A binder for this site has to cover exposed hydrophobic side chains while satisfying the charged groups scattered among them. Burying a leucine pays, but stripping water from a charge is costly unless a partner replaces it. The target is a Roadblock/LAMTOR2 domain-containing protein from the Asgard archaea, and the binder is a helical miniprotein of 73 residues.

Target sequence: MSLSGQQIEEMLREFESNTEGVLGCSIIYAKDALLLAESSQQFERLVIQWLSEKMLSLAKESLQQLMKEYTLMSVTIEEKDHFVYLRPIGEEYYAVIITTKEENRGLLEHNIKRLLQRLTPMMVT

Starting binder: ELTPEQRRAFERLIKAMRKAAKEGTPEALSEYGEAFRDVAPFVDNLDPEDREELYRAQDDLQRSLWERIEEQQ

Structure prediction before any mutation:
Amino acid sequence: MSLSGQQIEEMLREFESNTEGVLGCSIIYAKDALLLAESSQQFERLVIQWLSEKMLSLAKESLQQLMKEYTLMSVTIEEKDHFVYLRPIGEEYYAVIITTKEENRGLLEHNIKRLLQRLTPMMVT
Amino acid sequence: ELTPEQRRAFERLIKAMRKAAKEGTPEALSEYGEAFRDVAPFVDNLDPEDREELYRAQDDLQRSLWERIEEQQ
């Protein structure tokens, strides 16, 4: 792992530790869903990559059918007890964030936004 | 246990990952992405030896991509 990769993983670990309800957070390369960094090993890397590929493919294909031009800003899956978020980091990466359902979803969303704001200048040229 | 078709897809994925790690070109990364898409439906069915090989190839690819990201800064 490179020095920059270590710094980013430390940032993801801090985010997970300091944000109630976060079970895991990963960064993937947008083009092929290659996992580049993760906050913890609670989830298997191949599962995160598979899930991300499926979510992105469905979202992009759907938007392409519905709209001539689009900018994907978010994909969210909600099930009974959890959320799974996909959020862009620049044009080349996505954050994958898996959470429980917290009563203060606004605080969760705010902390996610702050994380993305910190990550973007580190990963965009 | 993989079918013969699944075995071929898995071996193509490993080869694509190693090529992408070595070359790092957009084309090689695109080939990796396509190969992963073909394996993704049965990734849960990989035996431990195949999974370990996949993870080693993934580690090499991740390291190579990070090195290229850092060179662009």

The binder's second helix meets the target around Trp50 and Glu53. Its third helix runs past the target's Arg45 and over a strand bearing Leu34, Leu35 and Leu36. Every structure here, and every verdict on whether binding rises, falls or holds, is computed rather than measured. Each design is made from the incumbent, the best design so far, and compared with it.

## Design 1: Gln58→Glu

Summary for Gln58→Glu: a neutral change in predicted binding. On the third helix, glutamate keeps the glutamine's hydrogen bond to target Gln49 and adds contact with target Leu34, while binder Gln62 loses its bond to target Arg45. Gain and loss may cancel, and the starting design stays.

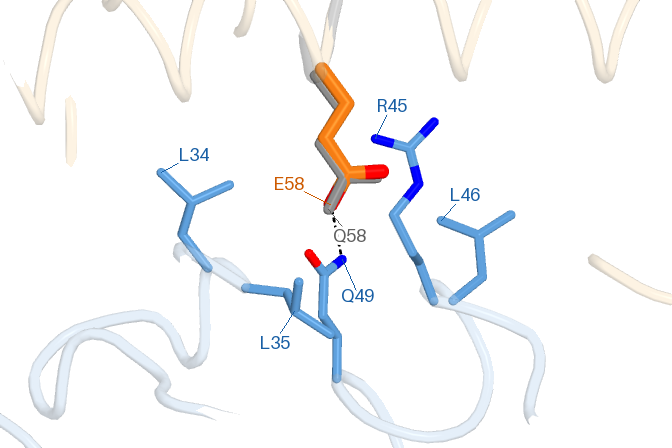
Gln58→Glu near target Leu34, Arg45 and Gln49, with the old side chain gray, the new one orange and target residues blue. Throughout, dashed lines are the polar contacts of just the one model drawn; only those that persist from model to model count as bonds in the text.

## Design 2: Tyr32→Trp + Gln62→Glu

The Tyr32→Trp + Gln62→Glu variant is predicted to be the weaker binder and is dropped. In the incumbent, Tyr32 rests against target Asp32 and Leu34, while Gln62 hydrogen-bonds to target Arg45 and the Leu35 backbone. The variant cannot be placed reliably, so there are no new contacts to read, and neither mutation can be singled out.

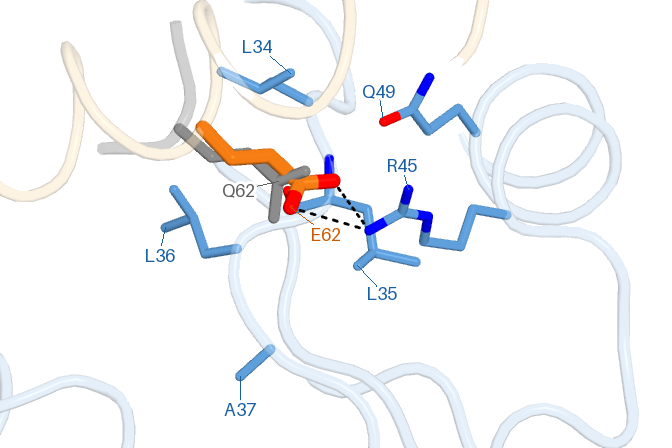
Gln62→Glu, with target Leu34, Leu35 and Arg45.

## Design 3: Gln62→Lys

Modelled with the target, Gln62→Lys seems no different as a binder. Lysine trades the glutamine's hydrogen bonds and leucine contacts for a salt bridge to target Glu9 and packing on target Leu36. The exchange looks even, and glutamine is retained.

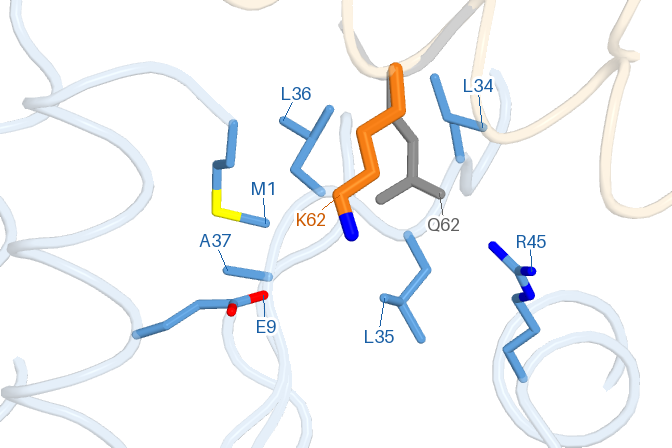
Gln62→Lys, with target Glu9, Leu36 and Arg45.

## Design 4: Phe36→Tyr

In this binder, Phe36→Tyr boosts predicted binding and becomes the incumbent. The ring, on the second helix, still lies against target Gln49 and Trp50, and the residue now hydrogen-bonds to target Glu53 and the Gln49 backbone. A hydroxyl plausibly suits this polar edge of a hydrophobic patch, although other contacts also change, with binder Gln62 losing its hydrogen bonds.

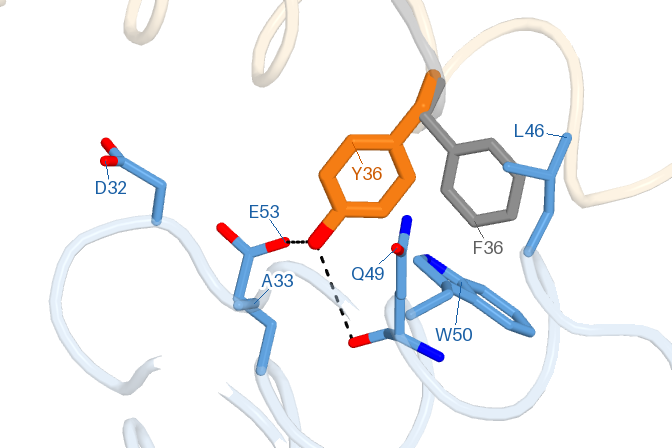
Phe36→Tyr near target Gln49, Trp50 and Glu53, with the old binder laid onto the new pose.

## Design 5: Gln58→Glu

What is modelled here is Gln58→Glu, now alongside Tyr36, and it appears to impair binding. Glutamate keeps the bond to target Gln49 and forms a salt bridge with target Arg45. However, the pose shifts, and binder Tyr32 loses its hydrogen bond to Gln49 and Tyr36 its packing there. These losses may outweigh the new charge pair, and the mutation is discarded.

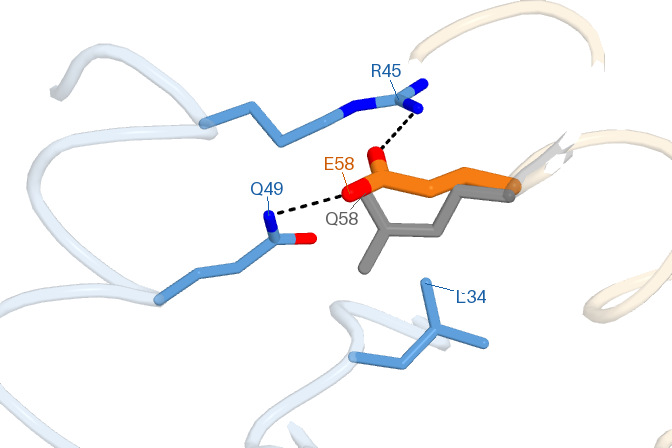
Gln58→Glu near target Leu34, Arg45 and Gln49, with the old binder laid onto the new pose.

## Design 6: Tyr55→Lys

With Tyr55→Lys, predicted binding goes up, and the mutation is kept. This third-helix tyrosine hydrogen-bonds to target Glu44 and leans on Arg45, whereas lysine only grazes target Gln41 and Arg45. The benefit may be indirect, since binder Gln62 gains hydrogen bonds to target Glu9, Arg45 and the Leu36 backbone.

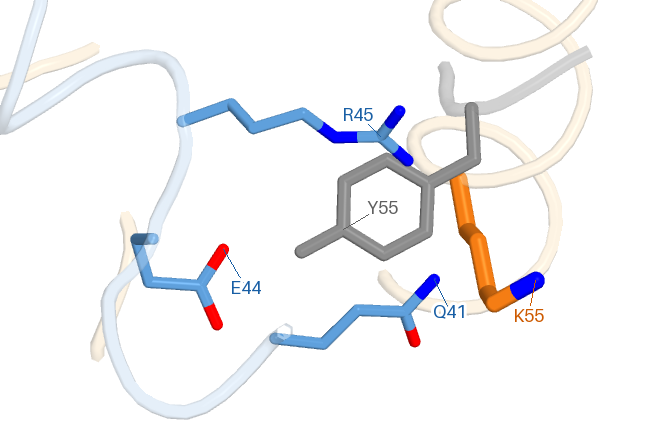
Tyr55→Lys, with target Gln41, Glu44 and Arg45.

## Design 7: Gln58→Glu

Summary for Gln58→Glu, now with Lys55 present: no clear change in predicted binding, and the incumbent stands. Glutamate lies against target Arg45 as glutamine does, adding a backbone hydrogen bond but no salt bridge. The effect of a mutation evidently depends on its surroundings.

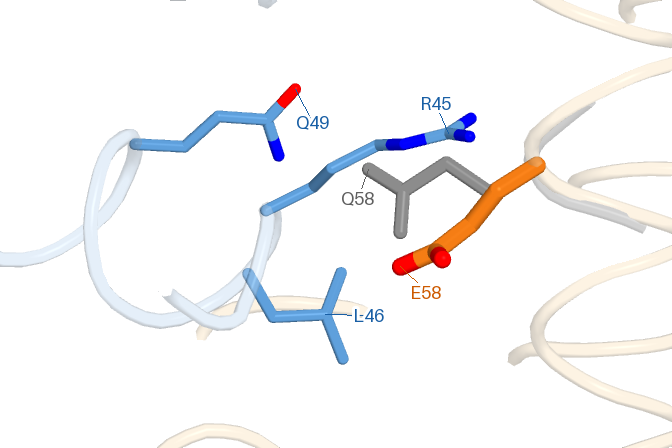
Gln58→Glu, with target Arg45, Leu46 and Gln49.

## Design 8: Asp59→Arg

Built from the incumbent, the Asp59→Arg variant is predicted to be a far weaker binder and is rejected. Aspartate forms a salt bridge with target Arg45, which the new arginine hardly reaches. Replacing an attractive pair with like charges is the likely cause, and extra packing elsewhere on target Leu34 does not compensate.

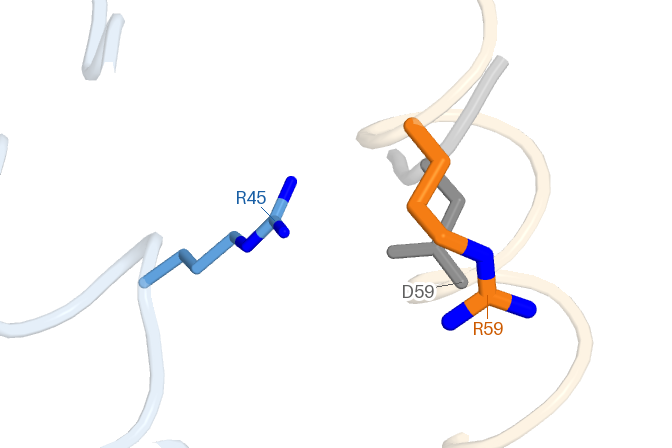
Asp59→Arg, with target Arg45.

## Design 9: Gln58→Trp

In the modelled complex, Gln58→Trp seems to make a weaker binder, so it is set aside. The indole spreads beyond target Arg45 onto Leu35, Leu46 and Gln49, but binder Gln62 loses its bonds to target Glu9 and Arg45. The extra bulk may disturb a polar network worth more than the added packing.

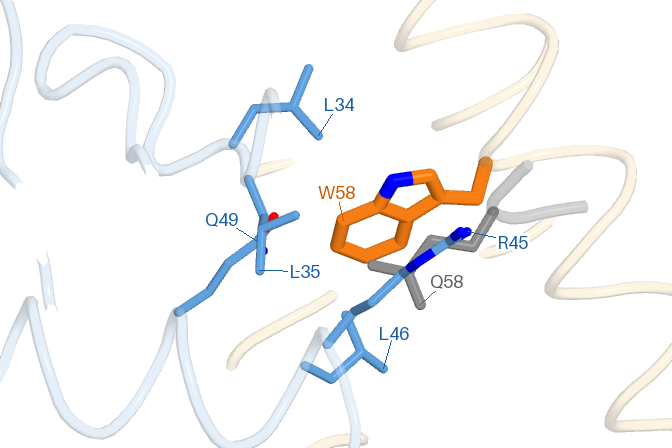
Gln58→Trp, with target Leu35, Arg45, Leu46 and Gln49.

## Design 10: Tyr36→Trp

In this binder, Tyr36→Trp sharply reduces predicted binding, and tyrosine stays. Tyrosine fits against target Leu46, Gln49 and Trp50 while hydrogen-bonding to Glu53. Tryptophan is larger and lacks the hydroxyl, but no trustworthy complex emerges, so a poor fit is only an inference.

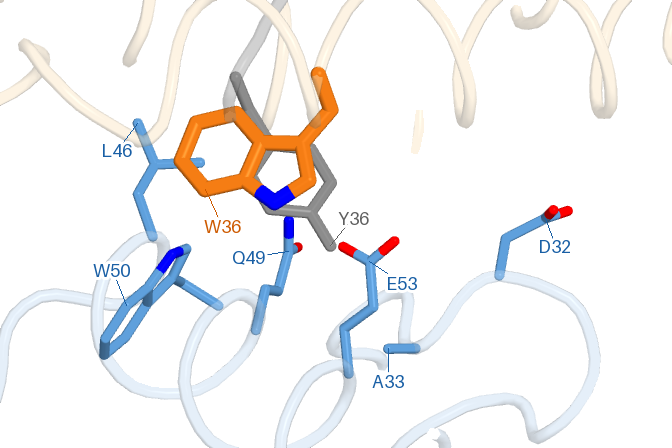
Tyr36→Trp, with target Leu46, Gln49, Trp50 and Glu53.

## Design 11: Arg37→Pro + Leu65→Tyr

The model here carries Arg37→Pro + Leu65→Tyr, and the pair appears to enhance binding, so both are kept. Proline gives up the arginine's salt bridge to target Glu53 and just brushes Trp50, and binder Tyr36 loses its Glu53 bond too. On the third helix, tyrosine extends the leucine's contact with target Leu36 to Tyr29 and Leu34, and hydrogen-bonds to target Tyr93. That broader coverage is a plausible source of the gain, but neither mutation is tested alone.

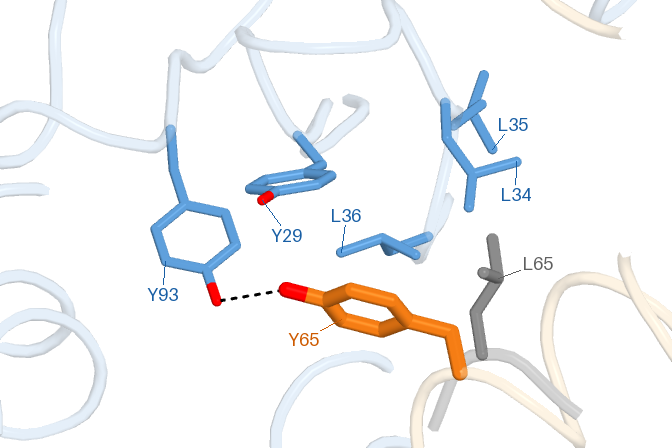
Leu65→Tyr, with target Tyr29, Leu34, Leu36 and Tyr93.

## Design 12: Ile69→Phe

With Ile69→Phe, predicted binding rises, giving a new incumbent. Near the end of the third helix, isoleucine makes only glancing contact with target Leu3, while phenylalanine reaches target Met123 and Thr125. Binder Trp66 also gains contact with Met123, and Tyr65 with target Tyr93, suggesting that the ring completes a hydrophobic cluster.

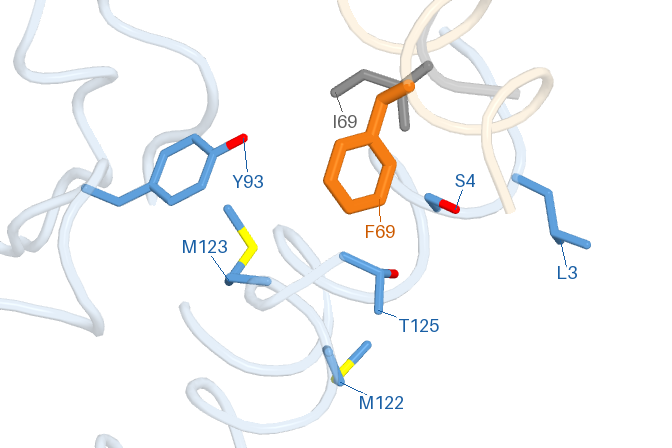
Ile69→Phe, with target Leu3, Tyr93, Met123 and Thr125.

## Design 13: Leu29→Phe

Summary for Leu29→Phe: predicted to be neutral, and not adopted. On the second helix, the ring turns leucine's marginal contact with target Asp32 into real packing. A charged loop residue probably offers little reward for hydrophobic coverage.

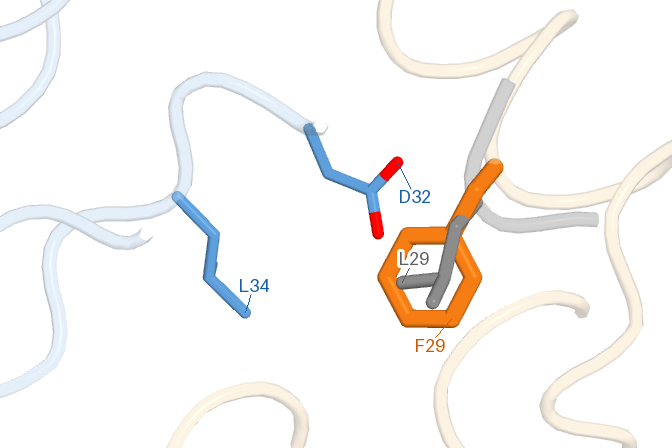
Leu29→Phe, with target Asp32 and Leu34.

## Design 14: Pro37→Phe + Gln62→Leu

The Pro37→Phe + Gln62→Leu variant is expected to bind much more weakly than the incumbent, which stays. Phenylalanine adds packing on target Trp50, Glu53 and Lys54. Leucine sits on target Leu34 and Leu36 but cannot keep the glutamine's hydrogen bond to Arg45, and binder Trp66 and Phe69 lose touch with target Met123. Placing nonpolar groups near charges may be costly, though the blame cannot be divided.

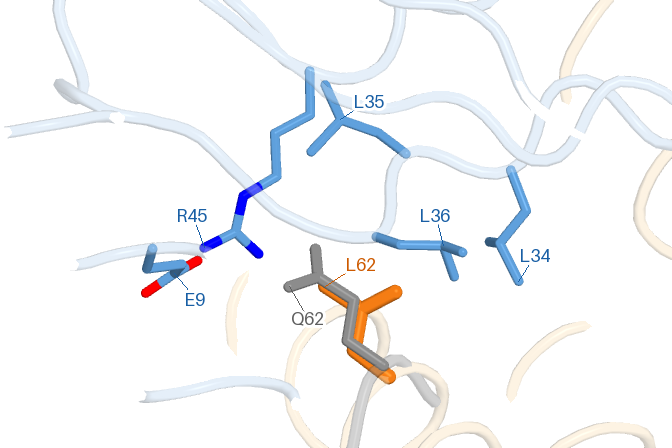
Gln62→Leu, with target Leu34, Leu36 and Arg45.

## Design 15: Val43→Ala

Modelled with the target, Val43→Ala seems to bind about as well, and valine is retained. In the loop between the second and third helices, alanine still touches target Glu44 and also meets Leu46. Valine's extra methyl groups appear to contribute little.

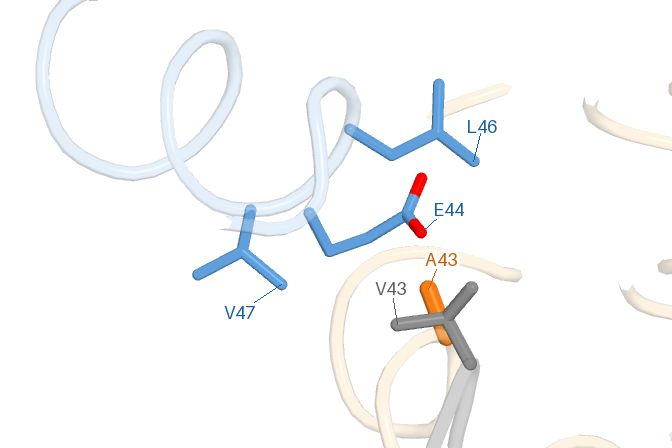
Val43→Ala, with target Glu44 and Leu46.

## Design 16: Ala40→Leu

In this binder, Ala40→Leu strengthens predicted binding and is carried forward. Alanine, on the second helix, already touches target Leu46 and Trp50, and leucine reaches Val47 as well. It probably fills spare room on this hydrophobic patch. Binder Tyr36 also gains a hydrogen bond to the target's Trp50 backbone, and binder Gln58 one to target Glu44.

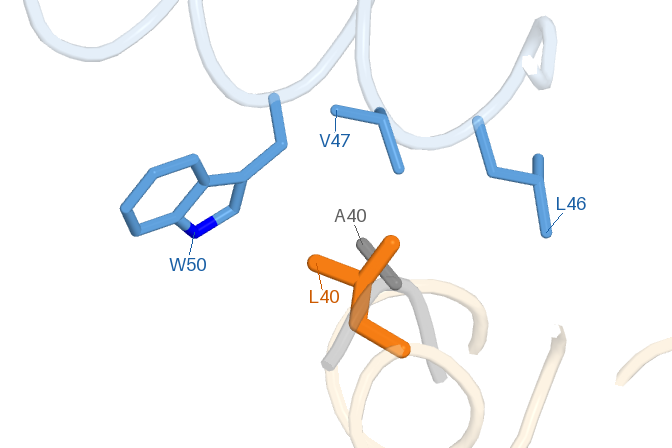
Ala40→Leu, with target Leu46, Val47 and Trp50.

## What the target wants

The best design combines Phe36→Tyr + Arg37→Pro + Ala40→Leu + Tyr55→Lys + Leu65→Tyr + Ile69→Phe. It is predicted to bind far better than the start, with a confidently modelled interface.

Final binder: ELTPEQRRAFERLIKAMRKAAKEGTPEALSEYGEAYPDVLPFVDNLDPEDREELKRAQDDLQRSYWERFEEQQ

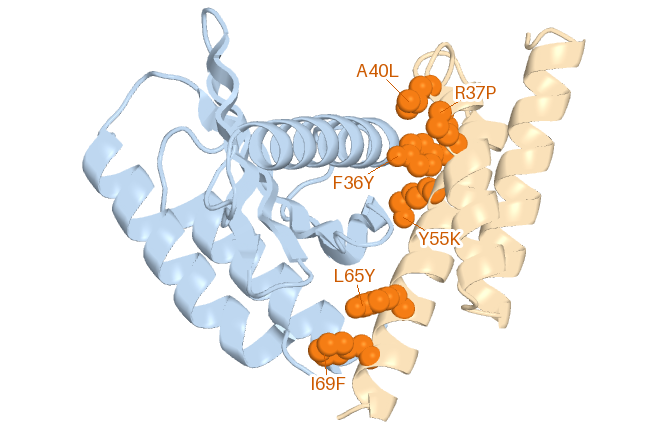
The final complex, with the target pale blue, the binder pale orange and side chains that differ from the start as orange spheres.

The predictions favor two hydrophobic anchors with a polar stretch between them. On the binder's second helix, Leu40 covers target Leu46, Val47 and Trp50, beside Tyr36, whose ring packs while its hydroxyl can reach target Glu53. On the third helix, aromatics at 65, 66 and 69 together cover target Leu36, Tyr93 and Met123, though Trp66 is never varied. Nor is binder Glu70, which hydrogen-bonds to the target's N-terminal residues.

Around target Arg45, the models favor an acid at binder position 59, glutamine at 58 and a polar side chain at 62, where lysine does about as well as glutamine. Lysine is preferred to tyrosine at 55, while positions 29 and 43 tolerate the changes tried.

The predictions argue against arginine at 59 and tryptophan at 36 or 58, and glutamate at 58 is neutral at best. Added bulk tends to help where it meets nonpolar surface, and to be wasted or harmful among this target's charged groups.